Engineer: A glutamate, just after a proline in a target loop, sits close to an aspartate of the binder despite their like charges. The target is an endoribonuclease from Actinomycetes, and the binder is a nanobody.

The target sequence is: MIQRWNPETVAAPIGPYSHLVRVPADHELVVVSGQIGVLPDGELAGPDAESQTRALLGNLERLLEASGAGPEHLVKVFSMLSGTEHLAGFRTAMRETFTRWYPEADWPAQSLIVVAALARPELVVEVEALIAVPRAV

The starting nanobody is: QVQLVESGGGMVQPGGSLRLSCAASGFRFYLSIMSWVRRAPGKGPEWVSYIDAIGKEILYADSVKGRFTISRDNAKNTLYLQMNSLKPEDTALYYCARLNFLTLEILYWGQGTQVTVSS

In silico complex, binder last:
């Protein structure tokens, strides 16, 4: 079982993440390339971080399913924004999805940074992830 | 229904100027990457210029750099090409093109507007 916890020796998380995630030896790593805010048809979902984050989390959900996994198998999420103005929209979409994925508040580890730019000017958010999947017998 | 309608072509003498317009409808223009492409008599399509959805990344073919300026007005759903210092070799049918966001391949073209630079 993937284990998530927050040691008392570190300040409590200020958002929907866990300080530590332990992956058992009977799991294998699946690495998710950075996801961007495009819909399955390849269209940009919208100009704003809320729309793009909602879309890329839908992509991540589809990649979890393709891996034989679910949100409980997410180990780490690493998020990149192209400006601080995108924080509020990003957080709105993340909270909406993570409330549904983690009703017990057993969230994966996270990092969030603001960068100077993403690969294209229209992109305002990108998220990569690590998944741990039970090994086949 | 996606429509791209080019206008502003015509006949000019070498060294002249023209401004092409492309009226777009049937898609979210403000989220779309756009390009100008031209086809000279007896030749295949030649990429001319590229502009991203928000107008921050702009590229030109070497043959037109410094003479042509691409721009867009997202409020009016209109793409522009300002063509200055025109040469006989700029004679072509000019097309407005909408690109696939991921692949940058042309999804749609208009019917084109003719530019003729007579020496």
């Amino acid at each position: 079982m993937i284990q998530r916890w927050n040691p008392e020796t570190v300040a409590a998380p200020i958002g929907p993440y866990s300080h530590l995630v332990r992956v058992p030896a009977d799991h294998e790593l699946v690495v998710v390339s950075g996801q961007i805010g495009v819909l399955p048809d390849g269209e940009l979902a919208g100009p704003d971080a809320e729309s793009q984050t909602r879309a890329l989390l839908g992509n991540l959900e589809r990649l979890l399913e393709a891996s034989g996994a679910g949100p409980e198998h997410l180990v780490k999420v690493f998020s990149m924004l192209s400006g601080t103005e995108h924080l509020a929209g990003f957080r709105t979409a993340m909270r909406e999805t993570f409330t549904r994925w983690y009703p017990e508040a057993d969230w994966p580890a996270q990092s969030l940074i603001v960068v100077a730019a993403l690969a294209r000017p229209e992109l305002v958010v990108e998220v990569e992830a690590l998944i741990a999947v039970p090994r086949a017998v | 229904q996606v429509q791209l309608v080019e206008s502003g072509g015509g006949m000019v003498q070498p060294g002249g100027s023209l401004r092409l317009s492309c009226a777009a409808s049937g898609f979210r223009f403000y989220l779309s990457i756009m390009s100008w492409v031209r086809r000279a008599p007896g030749k295949g399509p030649e990429w001319v210029s590229y502009i991203d959805a928000i107008g921050k990344e702009i590229l030109y073919a070497d043959s037109v750099k410094g003479r042509f300026t691409i721009s867009r007005d997202n409020a009016k759903n209109t793409l522009y090409l300002q063509m200055n210092s025109l040469k006989p070799e700029d004679t072509a049918l000019y097309y407005c093109a909408r690109l696939n966001f991921l692949t940058l391949e042309i999804l749609y073209w208009g019917q084109g507007t003719q530019v003729t630079v007579s020496s």

Analyst: That glutamate is E122, and the site spans target loop residues V38, D41 to P47, and R120 to L123. Nanobody numbering is sequential. Every structure and effect on binding here is a computed estimate, plausible but unmeasured.

Engineer: The start is our template until a mutant beats it. In the binder's CDR3, F101 rests against target V38, L44, E122 and L123, and its backbone hydrogen-bonds to R120. Does F101W weaken the interaction?

Analyst: Yes, it is predicted to weaken greatly. No reliable pose emerges, perhaps because the larger ring does not fit.

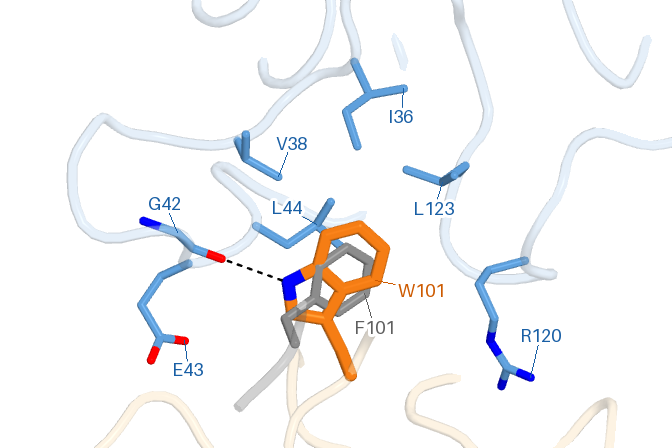
F101W near target V38, L44 and L123, with the old side chain gray, the new one orange and target residues blue. Only one of the repeated predictions is pictured each time, with dashes for its possible hydrogen bonds; a bond that most other predictions lack is treated as absent in the text.

Engineer: In what direction, if any, would F101E, replacing that same ring, move binding?

Analyst: Sharply downward in the prediction, with no dependable pose. A charge probably sits badly among valine and leucines.

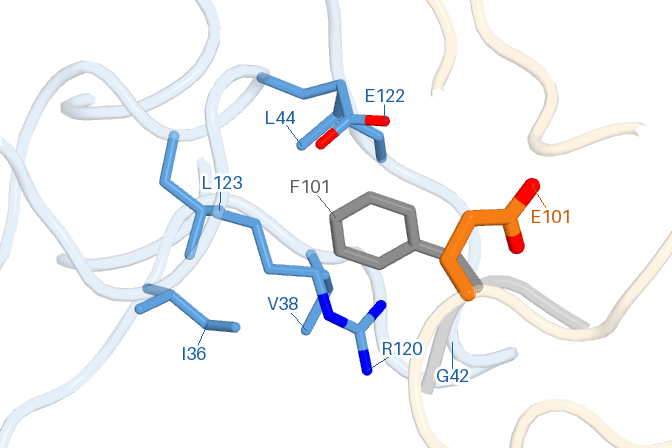
F101E laid onto the template's pose, near target V38, L44 and L123.

Engineer: Is binding gained or reduced with F101L in that spot?

Analyst: Predicted binding is reduced. Leucine keeps target L44 and E122 but loses V38, L123 and the R120 bond. Binder Y50 and E57 now engage R120, apparently without making up for the missing ring.

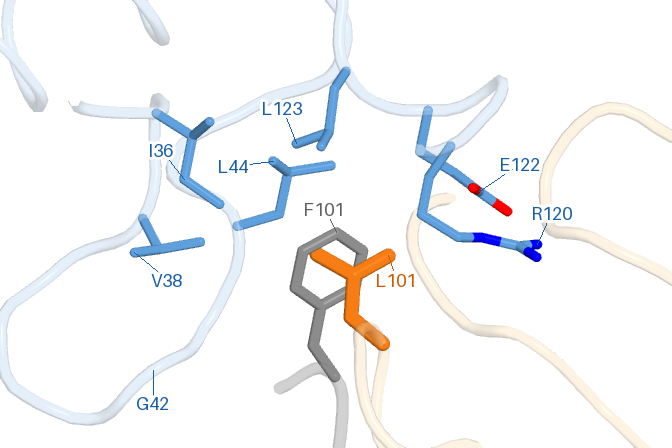
F101L among target V38, L44, E122 and L123.

Engineer: Binder A53, in CDR2, touches target E122 and hydrogen-bonds to it through the backbone. Does A53K weaken the interaction?

Analyst: Yes, a severe weakening is predicted, and the binder cannot be placed reliably. Lysine could complement E122's charge, but likely lacks room.

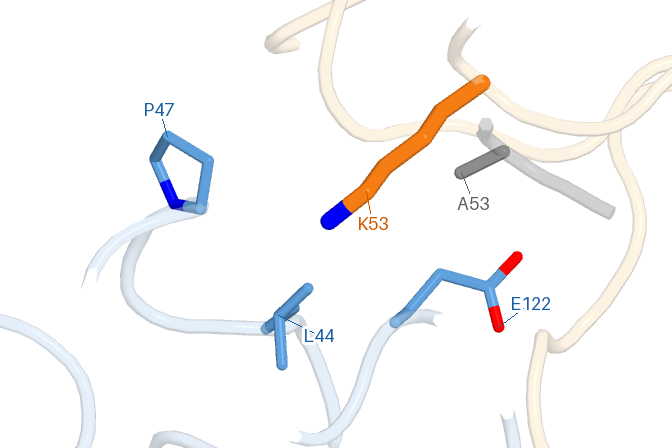
A53K beside target L44, P47 and E122.

Engineer: Binder L102, in CDR3, leans on target V38 and G42. Which way, if any, would L102A move binding?

Analyst: Upward, as modelled, so this becomes the template. A102 forms a backbone-to-backbone hydrogen bond with G42, and binder N100 engages target D41, G42 and E43, though binder R28 loses its bond to target L44. The smaller side chain probably lets the loops settle closer.

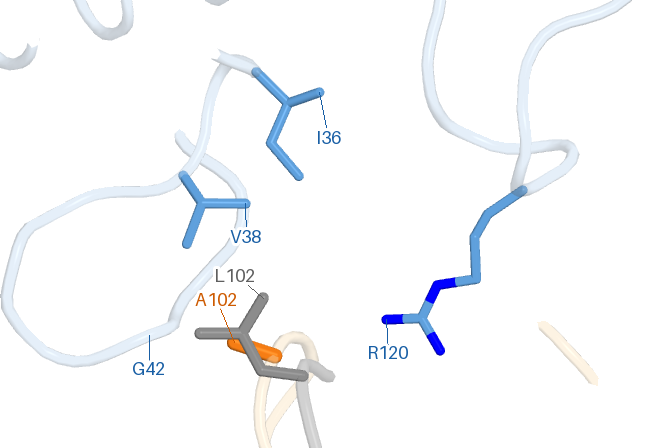
L102A beside target V38 and G42.

Engineer: Binder L31, in CDR1, covers target G46 and P47. Is binding gained or reduced with L31S?

Analyst: Greatly reduced, by prediction. Serine only grazes target L44, and seems too short and polar to cover the glycine and proline.

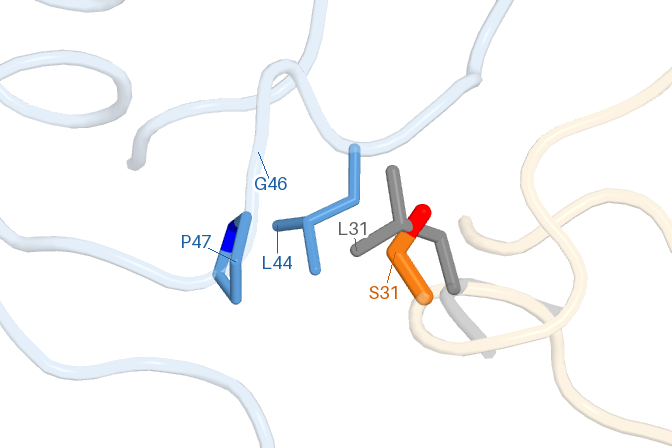
L31S near target L44, G46 and P47.

Engineer: Binder D52, in CDR2, is the aspartate lying against target P121 and E122. Does D52H weaken the interaction?

Analyst: Yes, the computed interaction is much weaker. Histidine keeps those contacts and even hydrogen-bonds to E122, but binder K56 leaves P121 and binder F101 leaves target E43. The ring may displace its neighbours, though the contacts hardly explain so large a drop.

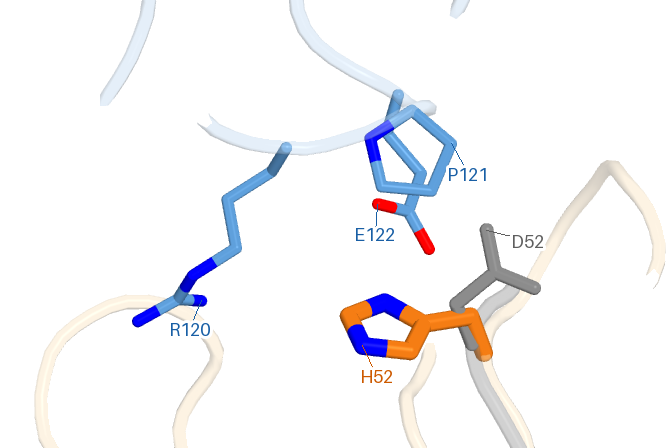
D52H beside target P121 and E122.

Engineer: Back at binder L31, over target G46 and P47, in what direction would L31E move binding?

Analyst: Downward, in the prediction. Glutamate reaches P47 but loses G46. Its longer carbon chain may replace part of leucine's packing, which serine cannot.

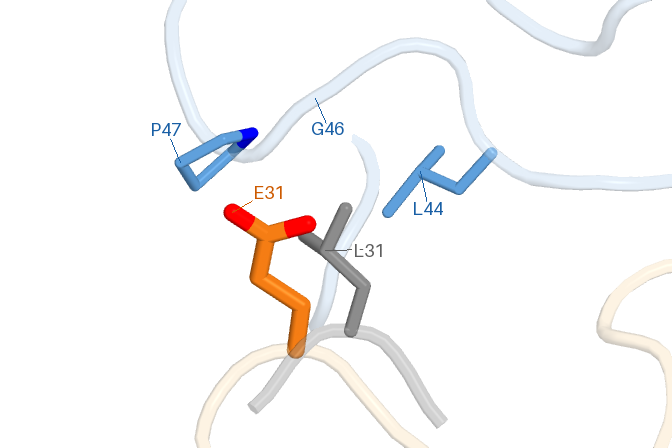
L31E near target G46 and P47.

Engineer: Binder N100, in CDR3, touches target G42 and hydrogen-bonds to E43 and the D41 backbone. Is binding gained or reduced with N100R?

Analyst: It is expected to be reduced. Arginine retains D41 and G42 but loses the E43 bond, suggesting that geometry matters more than positive charge on this acidic loop.

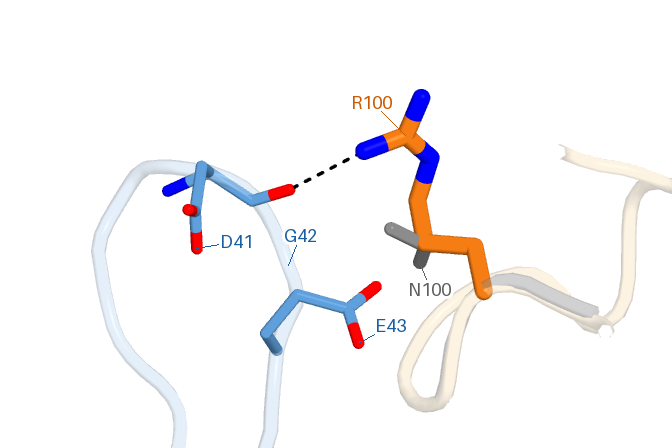
N100R beside target D41, G42 and E43.

Engineer: Binder I33, in CDR1, only brushes target R120 and E122. Does I33P weaken the interaction?

Analyst: No, the modelled interaction tightens, and I33P joins L102A in the template. Proline just skims R120, while binder I54 gains contact with E122. Direct contacts explain little, but proline may steady the local backbone.

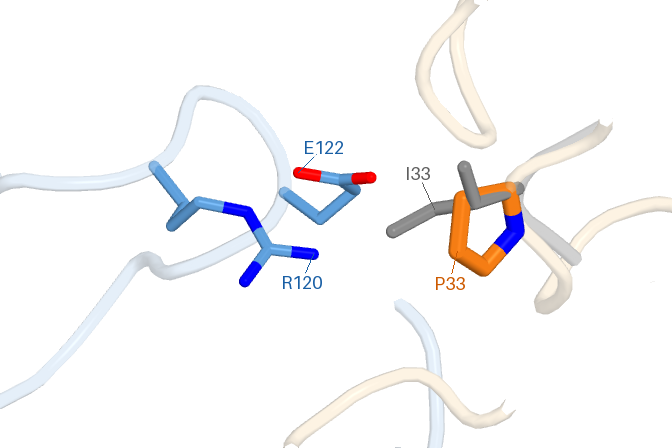
I33P near target R120 and E122.

Engineer: Binder Y30, in CDR1, lies on target P47. Where, if anywhere, would Y30I move binding?

Analyst: Predicted binding stays about level, so the template keeps tyrosine. Isoleucine makes no lasting contact, which suggests this position contributes little.

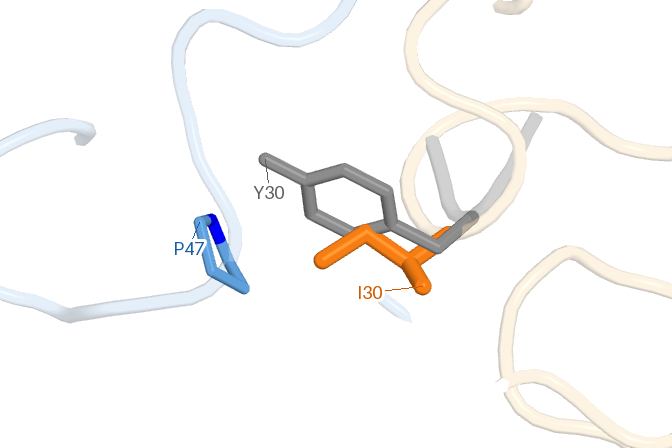
Y30I near target P47.

Engineer: Binder I54, in CDR2, meets target P121 and E122. Is binding gained or reduced with I54L?

Analyst: Neither; the prediction is essentially unchanged, and I54 stays. Leucine touches the same residues, so either hydrophobic shape seems to serve.

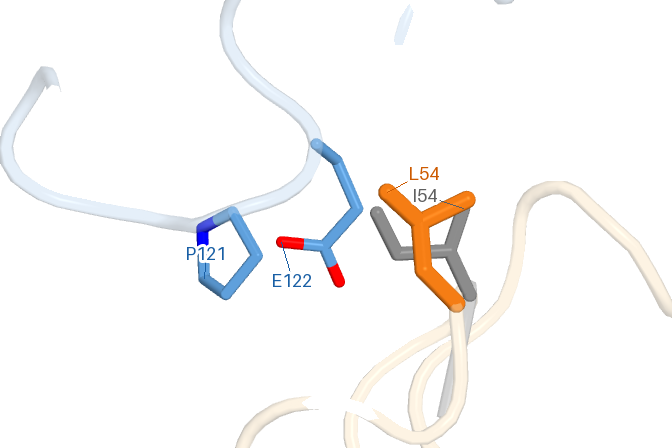
I54L beside target P121 and E122.

Engineer: Returning to binder N100 and its hold on target D41, G42 and E43, does N100G weaken the interaction?

Analyst: Yes, the predicted loss is large. Glycine scarcely reaches E43. It gives up even the D41 bond that arginine keeps, and may also loosen CDR3.

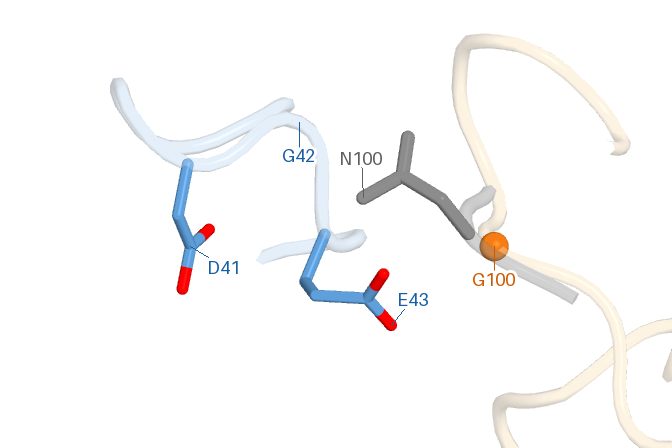
N100G near target D41, G42 and E43.

Engineer: In this template, binder F101 contacts target V38, E43, L44, R120, E122 and L123. Which way would F101E move binding now?

Analyst: Steeply downward again, as computed, with no trustworthy pose. The largely hydrophobic patch presumably still disfavors a charge.

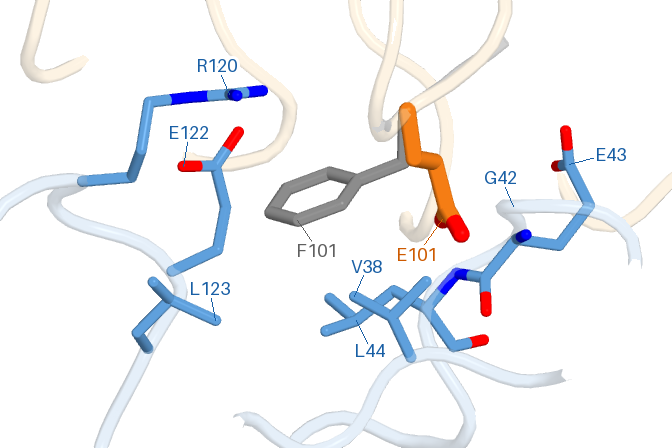
F101E laid onto the template's pose, near target V38, E43, L44 and L123.

Engineer: Binder P33 only skims target R120. Is binding gained or reduced with P33Y?

Analyst: Reduced, the prediction says. Tyrosine touches and hydrogen-bonds to target R120 and E122, while binder D52 loses target P121. The contacts do not settle why, but proline's backbone restraint may be worth more than the added bonds.

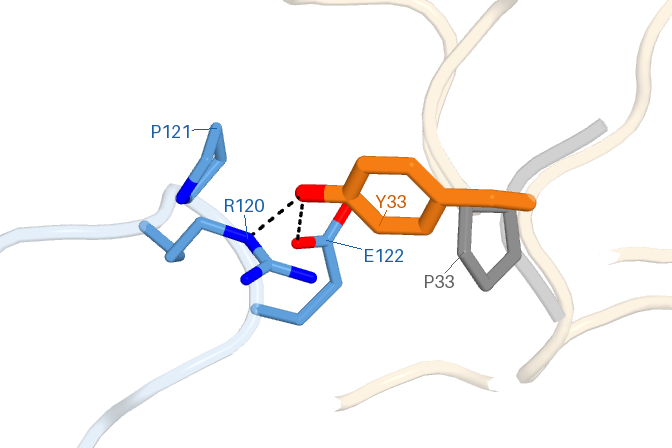
P33Y beside target R120, P121 and E122.

Engineer: The template's D52 still lies against target P121 and E122. Does D52W weaken the interaction?

Analyst: Yes, it is predicted to be far weaker. Tryptophan leaves both and rests on target R120. As with histidine, bulk probably costs more than removing the like charge saves.

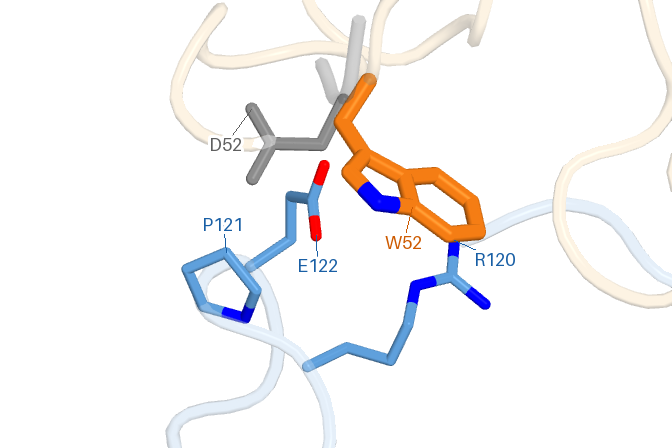
D52W near target R120, P121 and E122.

Engineer: Which design is best overall?

Analyst: L102A+I33P, which has a confidently modelled interface and is predicted to bind far better than the start.

Its sequence is: QVQLVESGGGMVQPGGSLRLSCAASGFRFYLSPMSWVRRAPGKGPEWVSYIDAIGKEILYADSVKGRFTISRDNAKNTLYLQMNSLKPEDTALYYCARLNFATLEILYWGQGTQVTVSS

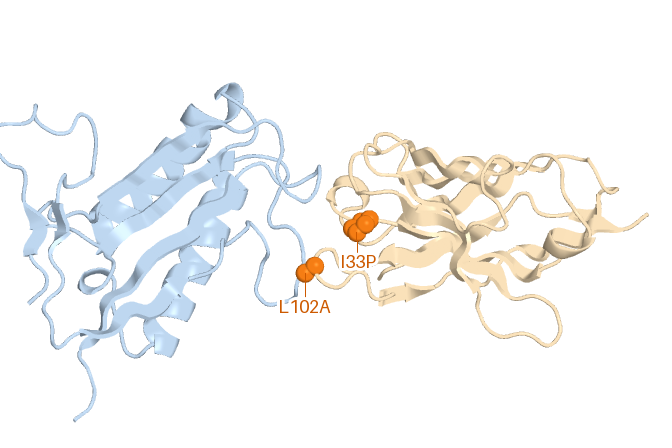
The whole final complex, with the target pale blue, the binder pale orange and the side chains of L102A+I33P as orange spheres.

Engineer: What does this target want from a binder?

Analyst: The predictions favor phenylalanine at binder position 101, bridging the target loops at V38, L44 and L123. Around it, they favor a small A102 against target G42, N100 hydrogen-bonding to target D41 and E43, and a hydrophobic L31 over target G46 and P47. Near target P121 and E122, they prefer the binder's compact D52 and A53, with proline at 33. Binder R98 keeps a salt bridge to target E43, though no mutant tests it, and binder positions 30 and 54 tolerate the hydrophobic swaps tried.

They disfavor resizing or charging F101, putting polar residues at 31, placing bulk at 33, 52 or 53, and giving up N100's hydrogen bonds. A mutation that adds a bond or an attractive charge can still lower predicted binding.